# Reading an antibody interface on MarR

The antibody studied here covers a patch of helices and loops on the regulatory protein MarR from Sphingomonadaceae. On this surface, hydrophobic side chains lie among acidic and basic ones.

Target sequence: MDISDEQLLTDLFRVITLMRRFFDRAMTEQGASLAQTKVLMCIKELPGTARAADIAEIMGIAPRTVTEALDGLERDGLIQRMPDREDRRVKRLTITPAGEAAVAVTEPLRRQLGAQALGALNASEREHFHAALQKLLKRMANG

Starting antibody Fv: VH: EVKLLESGGGLVKPGGSLKLSCTASGITISSSFISWVRQIPEKRLEWVASIFFEDFKYYPDSVAGRFTISRDNVRNILYLQMSSLRSEDTALYYCARGGGLEYWGQGTLVTVSS VL: DIVMTQAAFSNPVTLGTSASISCRSTKSLTDDDGNTPLYWYLQKPGQSPQLLIYQLSNRASGVPNRFSSSGSGTDFTLRISRVEAEDVGVYYCAQNNFKTATFGGGTKLEIK

Predicted structure:
């Protein structure tokens, strides 16, 4: 049976959409969102001031979207902005204890959800799927 | 307690290949910013690769196209695949965690010599 | 590309006095948000490097307040008040914007 390009793209986008909903639903039950959690991890892993532009590049999303997430995180008490010791006009982002707790809950959950989402694939299917994805990533990065 | 342990170093001829490993405890590699940094014996430190999240990867021009950073998230192992090795790649290779390189392993020695 | 330059040796210091270590970059490190991504590391004899200072002037966890860092543009200084025997080692400055990192050649602290 020949599988058209249209069918493959339809299947890919459907899988992505369903997986995103699965992750979002599970994360919401823990009081977090996928996007907010990734922003928190950037702040945790990038010491001092994490610039919105750096976070945006790492996450592959628009800087405006990062700025909105940062505002929400600050409003919810998961991060705070603090003056820099050297230049008071500079604000640096720090994660709060509540933010640390949110990250600690979501890291193992995210791994578990990934394993659940991919659990239908056997070892051979995973190898072939990975190989196909790597070819696509290389072509899209080049082009 | 965070512990990083590098392995896989050794003697290799120019043009050869070698794969380094960094095993980690006390951190989850899949959600950490992690780098490889090398030190020419008793001399300069040089950053050679970083990885964060799903596949955010960066390399300096000196190793780009020859070195590949990767990880096995199930085993919690970071890798550095080195190919087309040159004598100037001789160094002690550290893995280091955090964007500011806050935690370092003890290093594994790579010697590239005829 | 940015080159970080340090002298290979500090001026020797007497225990309990202060020391200064200089670092210079080939271009200004101040980013578009006004931050300066300058870092200092200490490598004690036989040990791996350890982070002392991040983002110009912030001490890493567990670093005593006798370590401080300042500077602007292309010129930076690490100061150690009341130098102790355990401070012996090589001090590296670095620029690090999370996409690239470049280290200076290191400055060996000498005690006379």
């Amino acid at each position: 049976m020949d599988i058209s390009d249209e069918q493959l793209l339809t299947d890919l986008f459907r899988v992505i959409t369903l997986m995103r909903r699965f992750f979002d639903r599970a994360m919401t039950e823990q009081g977090a969102s996928l996007a907010q959690t990734k922003v928190l991890m950037c702040i945790k892993e990038l010491p001092g001031t994490a610039r919105a532009a750096d976070i945006a590049e790492i996450m592959g999303i628009a800087p405006r979207t990062v700025t909105e997430a940062l505002d929400g995180l600050e409003r919810d008490g998961l991060i705070q902005r603090m003056p820099d010791r050297e230049d008071r006009r500079v604000k640096r982002l720090t994660i709060t204890p509540a933010g640390e707790a949110a990250v600690a809950v979501t890291e193992p959950l995210r791994r578990q959800l990934g394993a659940q989402a991919l659990g239908a694939l056997n070892a051979s299917e995973r190898e072939h799927f990975h190989a196909a994805l790597q070819k696509l990533l290389k072509r899209m990065a080049n082009g | 307690e965070v512990k990083l342990l590098e392995s896989g170093g050794g003697l290799v001829k120019p043009g050869g290949s070698l794969k380094l490993s960094c095993t980690a405890s006390g951190i989850t590699i899949s959600s950490s910013f992690i780098s490889w940094v090398r030190q020419i014996p008793e001399k300069r430190l040089e950053w050679v690769a970083s990885i964060f999240f799903e596949d955010f990867k960066y390399y300096p021009d000196s190793v780009a196209g020859r070195f590949t950073i990767s990880r096995d998230n199930v085993r919690n192992i970071l890798y550095l695949q080195m190919s087309s090795l040159r004598s100037e790649d001789t160094a002690l290779y550290y893995c280091a965690r955090g964007g500011g390189l806050e935690y370092w392993g003890q290093g594994t020695l790579v010697t590239v010599s005829s | 590309d940015i080159v970080m330059t340090q002298a290979a040796f500090s001026n020797p210091v007497t225990l309990g006095t202060s020391a200064s270590i200089s670092c210079r970059s080939t271009k200004s490190l101040t980013d578009d948000d006004g931050n300066t991504p300058l870092y200092w590391y200490l490598q004690k004899p036989g040990q791996s490097p350890q982070l002392l200072i991040y983002q110009l002037s912030n001490r890493a966890s567990g670093v005593p307040n006798r370590f401080s860092s300042s500077g602007s543009g292309t010129d930076f200084t690490l100061r150690i008040s009341r130098v102790e025997a355990e401070d012996v080692g090589v001090y590296y400055c670095a620029q690090n914007n999370f996409k690239t990192a470049t280290f200076g050649g290191g400055t060996k602290l000498e005690i006379k």

The structures are computed rather than measured, so every effect on binding is a prediction. H: and L: mark the antibody's heavy and light chains, and unprefixed residues belong to MarR. Numbering is sequential along each chain.

## H:S31D

Problem: Could H:S31D boost binding to MarR?

Solution: No, predicted binding stays about level. In CDR-H1, the serine touches M41 and hydrogen-bonds to E107. Aspartate touches both but trades that bond for two neighboring negative charges, apparently at little cost. We keep the starting design.

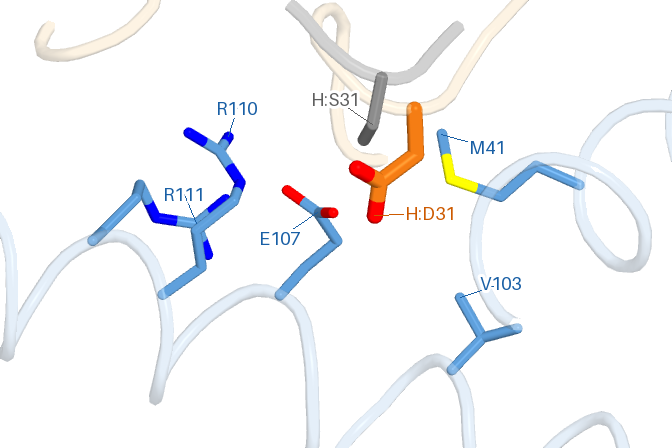
H:S31D near M41, E107 and R110, with the old side chain gray, the new one orange and target residues blue. Throughout, dashed lines are the polar contacts of just the one model drawn; some don't hold up in repeat predictions, and the text doesn't count them.

## L:K99R

Problem: Which binds more strongly, L:K99R or the best design so far?

Solution: Neither; they look equivalent in the models. Both basic side chains rest against E57 from CDR-L3 and form a salt bridge with it. Lysine stays.

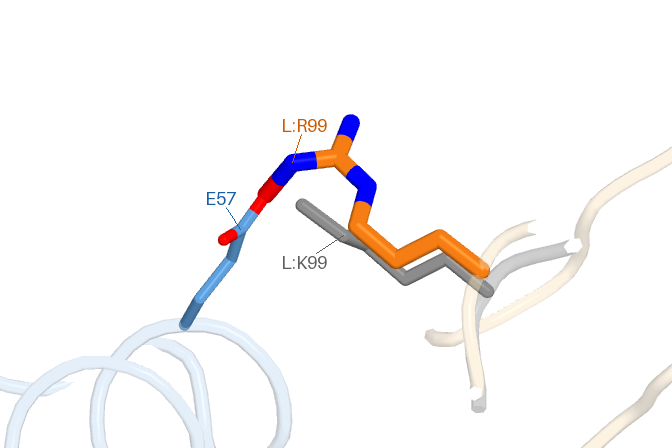
L:K99R beside E57.

## L:L56T

Problem: Does L:L56T reduce affinity?

Solution: No, predicted affinity is essentially unchanged. The CDR-L2 leucine leans on E86, while threonine finds no lasting partner, suggesting that this contact contributes little. We keep leucine.

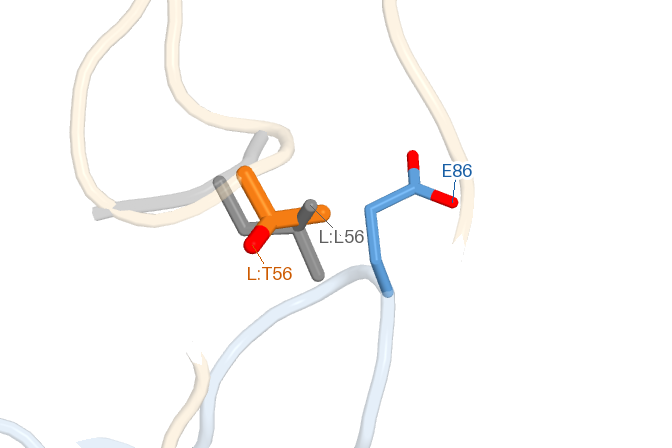
L:L56T near E86.

## H:F56K

Problem: Does H:F56K weaken or strengthen binding?

Solution: It strengthens predicted binding. Lysine in CDR-H2 lies against I58 as phenylalanine does, while H:F53 loses its own I58 contact. These contacts do not explain the gain, though a positive charge may suit nearby E57. We carry H:F56K forward.

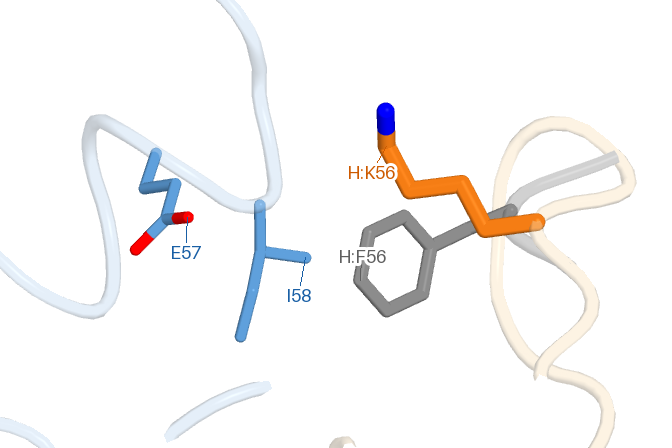
H:F56K with E57 and I58.

## H:G99Y

Problem: Does H:G99Y make the antibody stick better?

Solution: No, predicted binding is far worse. This CDR-H3 glycine makes a backbone-to-backbone hydrogen bond with E45. Tyrosine loses it and presses against L46 and T49. H:F33 also loses L46, although L:F98 gains D54 and I58. The ring probably prevents the backbone's close approach, so glycine stays.

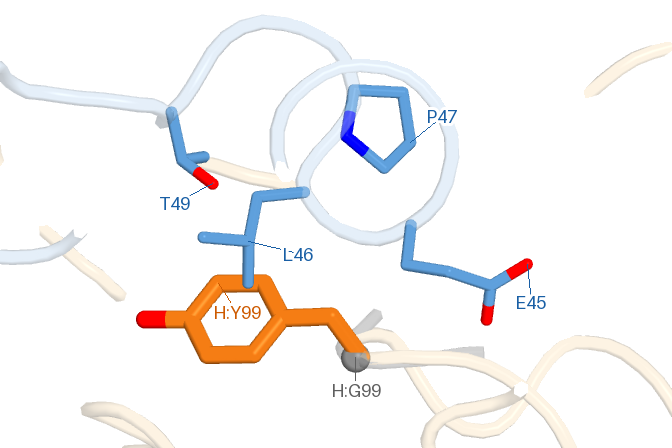
H:G99Y among E45, L46, P47 and T49.

## H:F33I/L:Y54S

Problem: Could H:F33I/L:Y54S boost binding?

Solution: No, the pair is expected to reduce it. Isoleucine in CDR-H1 keeps the backbone hydrogen bond to E45 and the L46 contact. It and H:F53 now lean on E45, but H:F52 loses C42 and E45. In the light framework, serine gives up tyrosine's contact with P47. Lost packing from either swap could be responsible, and we keep neither.

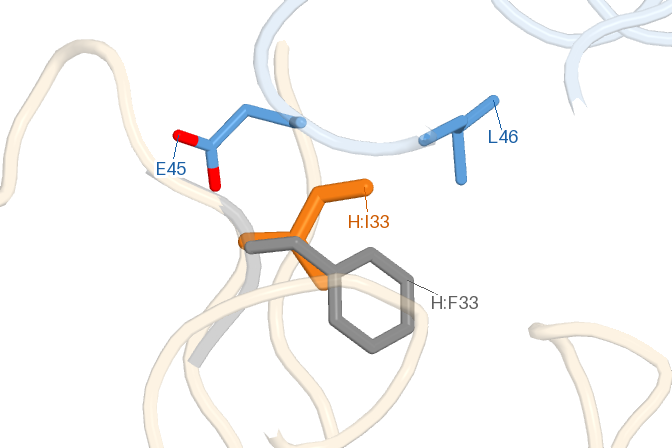
H:F33I beside E45 and L46.

## H:F53T/H:E102I

Problem: How does H:F53T/H:E102I rank against the best design so far?

Solution: The best design so far is predicted to bind far more strongly. H:F53 in CDR-H2 covers K38, M41 and C42, whereas threonine only grazes I58, and H:F52 picks up M59. CDR-H3 position 102 hardly reaches P47 with either side chain. Losing the aromatic ring is the likelier cause, though the swaps are not separated. Both are dropped.

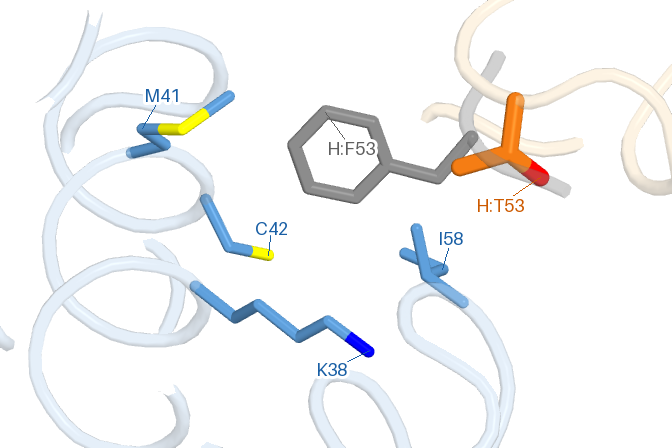
H:F53T with K38, M41, C42 and I58.

## H:E54T/L:Y54M

Problem: Does H:E54T/L:Y54M reduce affinity?

Solution: No, computed affinity stays about where it is. In CDR-H2, threonine trades glutamate's salt bridge with K38 for a hydrogen bond to the I58 backbone and packing against I58 and M59. The framework methionine only brushes P47, where tyrosine rests. Gains and losses may cancel, and we adopt neither swap.

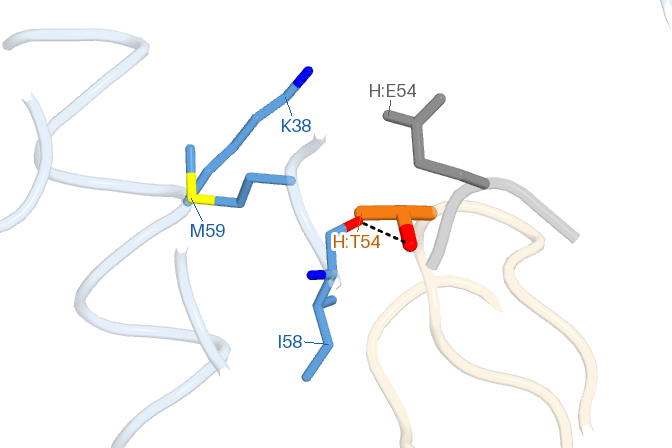
H:E54T with K38, I58 and M59.

## H:G100D/L:N58H

Problem: Does H:G100D/L:N58H weaken or strengthen binding?

Solution: It strengthens modelled binding. Aspartate in CDR-H3 settles against P47, which glycine scarcely reaches. In CDR-L2, asparagine only skims D84 and R92, while histidine lies against M82 and hydrogen-bonds to D84. Elsewhere, L:F98 gains D54 and I58, and L:R59 no longer sits near the like-charged R85. Either swap could supply the closer fit, and both go forward.

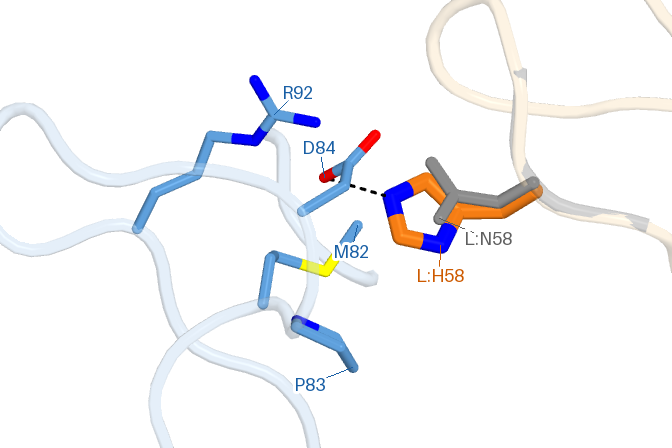
L:N58H with M82, P83, D84 and R92, the old binder laid onto the new pose.

## L:K99R on the updated design

Problem: Does L:K99R make this version stick better?

Solution: No, predicted binding stays roughly the same. Lysine now forms salt bridges with both D54 and E57. Arginine keeps both, while coming close to the positive R51. Either basic residue seems to serve, and lysine stays.

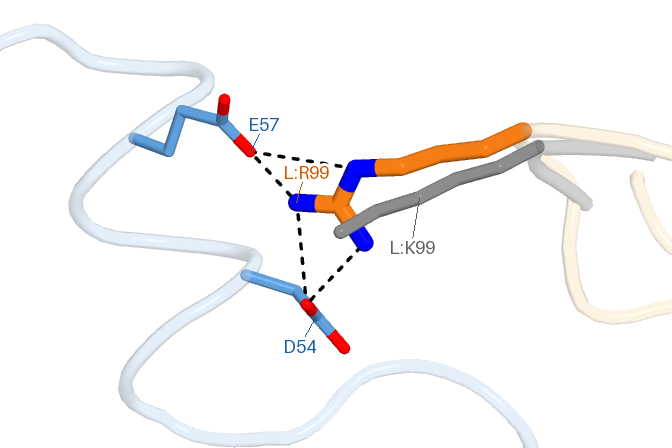
L:K99R beside D54 and E57.

## L:F98E

Problem: Could L:F98E boost binding?

Solution: No, predicted binding falls sharply. The CDR-L3 phenylalanine nestles among L46, T49, A50, D54 and I58. Glutamate keeps L46 and hydrogen-bonds to T49 and the G48 backbone, but gives up most of that packing, and L:K99 loses its D54 salt bridge. New polar bonds apparently cannot replace the ring, and the acid may be unwelcome near D54. We keep phenylalanine.

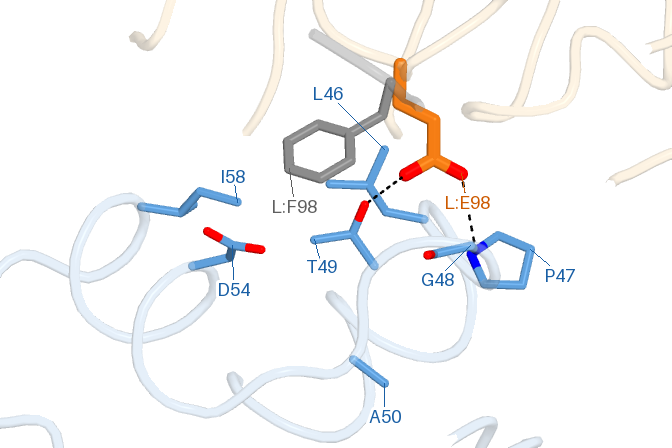
L:F98E among L46, G48, T49, A50, D54 and I58.

## H:S31N/H:G99F

Problem: Which binds more strongly, H:S31N/H:G99F or the best design so far?

Solution: The best design so far, by a wide predicted margin. Before the swaps, H:S31 touches E107 and H:G99 bonds to the E45 backbone. The variant cannot be placed reliably, so its contacts offer no explanation. The H:G99Y result casts suspicion on another ring at heavy position 99, without clearing the asparagine. Neither swap is kept.

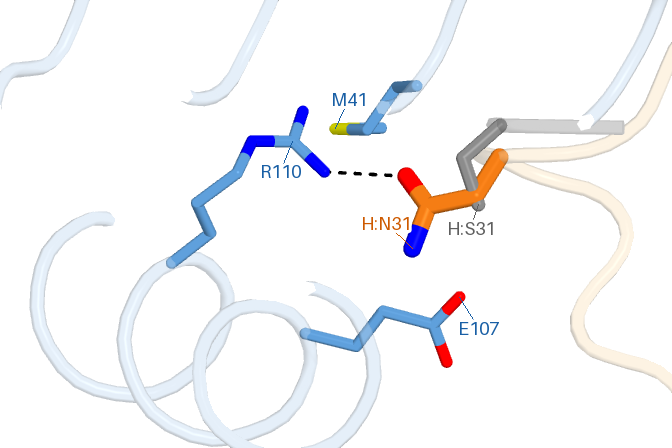
H:S31N with M41, E107 and R110.

## L:N35G

Problem: Does L:N35G reduce affinity?

Solution: No, it raises predicted affinity. The CDR-L1 asparagine touches and hydrogen-bonds to R92, while glycine merely brushes V90. The gains appear in its neighbors: L:D31 and L:D33 form new salt bridges with R92, and L:D32 forms one with R51. Removing the side chain may give this acidic loop room or flexibility to reach the arginines. We carry L:N35G forward.

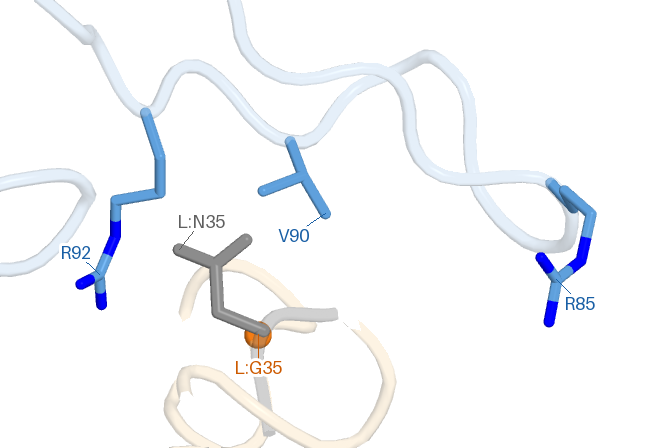
L:N35G near R85, V90 and R92.

## H:F33W/L:H58N

Problem: Does H:F33W/L:H58N weaken or strengthen binding?

Solution: It weakens predicted binding. Tryptophan preserves the CDR-H1 contacts with E45 and L46. Returning to asparagine in CDR-L2 trades packing against M82 and P83 for a hydrogen bond to R92. H:T28 also loses R111, and H:F52 loses L46. This fits a useful role for histidine, but the larger tryptophan may share the blame. We drop both swaps.

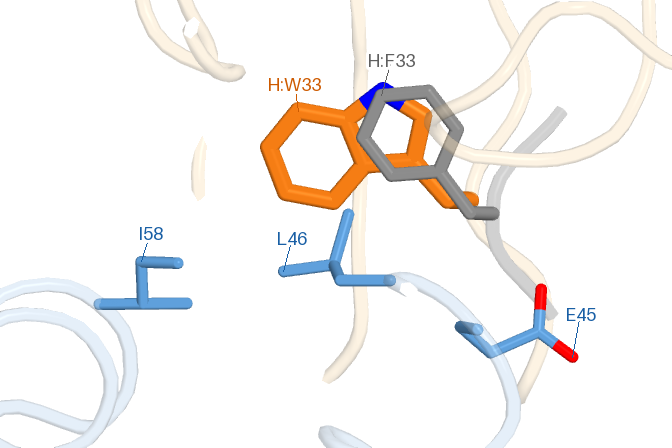
H:F33W with E45, L46 and I58.

## L:D33W

Problem: Does L:D33W make the antibody stick better?

Solution: No, computed binding is much worse. This CDR-L1 aspartate pairs with both R51 and R92. Tryptophan lies against R51, bonds to it through its own backbone and hydrogen-bonds to D54, but cannot form salt bridges. The missing charge is a likely cause, although heavy-chain interactions with C42, L46 and R111 are lost too. Aspartate stays.

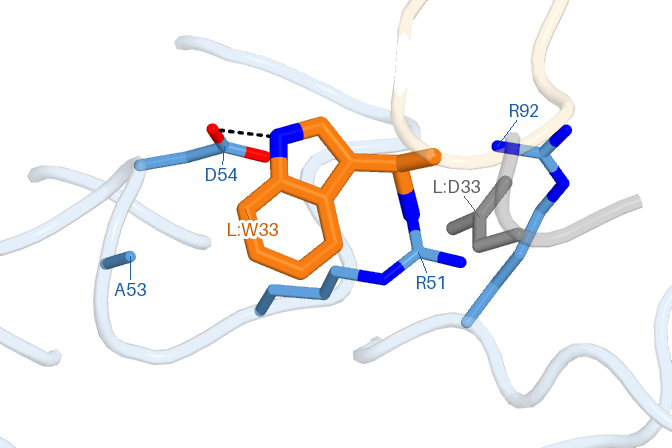
L:D33W with R51, D54 and R92.

## H:S30G

Problem: Could H:S30G boost binding?

Solution: No, binding is expected to stay level. The CDR-H1 serine only grazes R110, and glycine makes no lasting contact, so little seems at stake here. We keep serine.

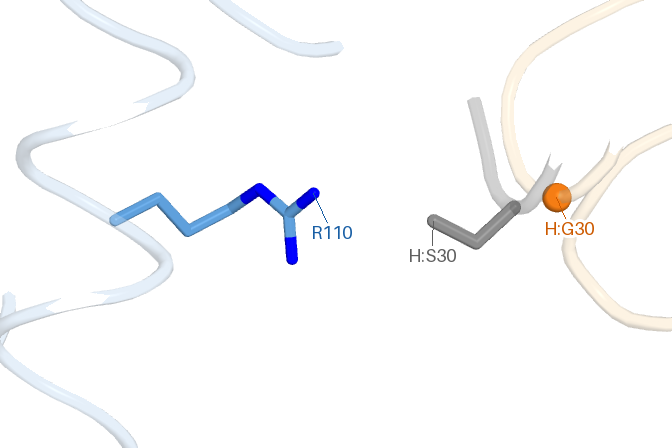
H:S30G near R110.

## What MarR wants from a binder

The best design overall is H:F56K/H:G100D/L:N35G/L:N58H. It is predicted to bind far better than the start, with moderate confidence in the modelled interface.

Final sequence: VH: EVKLLESGGGLVKPGGSLKLSCTASGITISSSFISWVRQIPEKRLEWVASIFFEDKKYYPDSVAGRFTISRDNVRNILYLQMSSLRSEDTALYYCARGGDLEYWGQGTLVTVSS VL: DIVMTQAAFSNPVTLGTSASISCRSTKSLTDDDGGTPLYWYLQKPGQSPQLLIYQLSHRASGVPNRFSSSGSGTDFTLRISRVEAEDVGVYYCAQNNFKTATFGGGTKLEIK

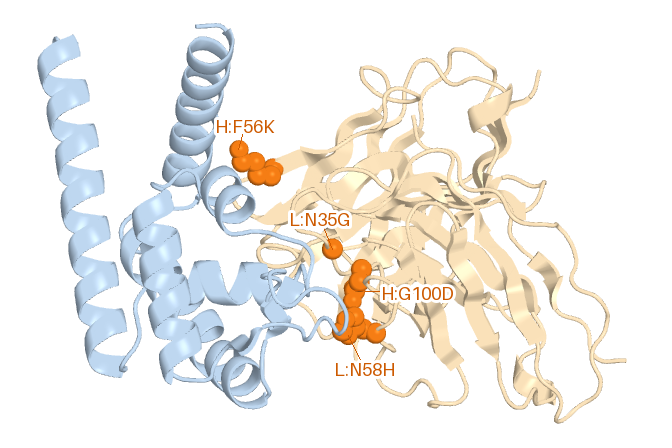
The final complex, with MarR pale blue, the antibody pale orange and side chains that differ from the start as orange spheres.

The predictions favor an aromatic center: H:F33, H:F52, H:F53 and L:F98 together cover the patch around C42, L46 and I58. Beside it, they favor glycine at heavy position 99, whose backbone meets E45.

Around that center, they favor complementary charges. L:D31, L:D32 and L:D33 face R51 and R92, helped by glycine at light position 35, while lysine or arginine at light position 99 faces D54 and E57. Lysine is preferred to phenylalanine at heavy position 56, where it touches I58 and, in the final model, bonds to the E57 backbone. H:D100 and L:H58 are favored as a pair, against P47 and against M82 and P83 respectively.

The predictions argue against a ring at heavy position 99, small or acidic replacements for the central aromatics, and trading the charge of L:D33 for bulk. They also suggest judging each swap by what happens to its neighbors, since giving up one hydrogen bond can let a whole loop engage.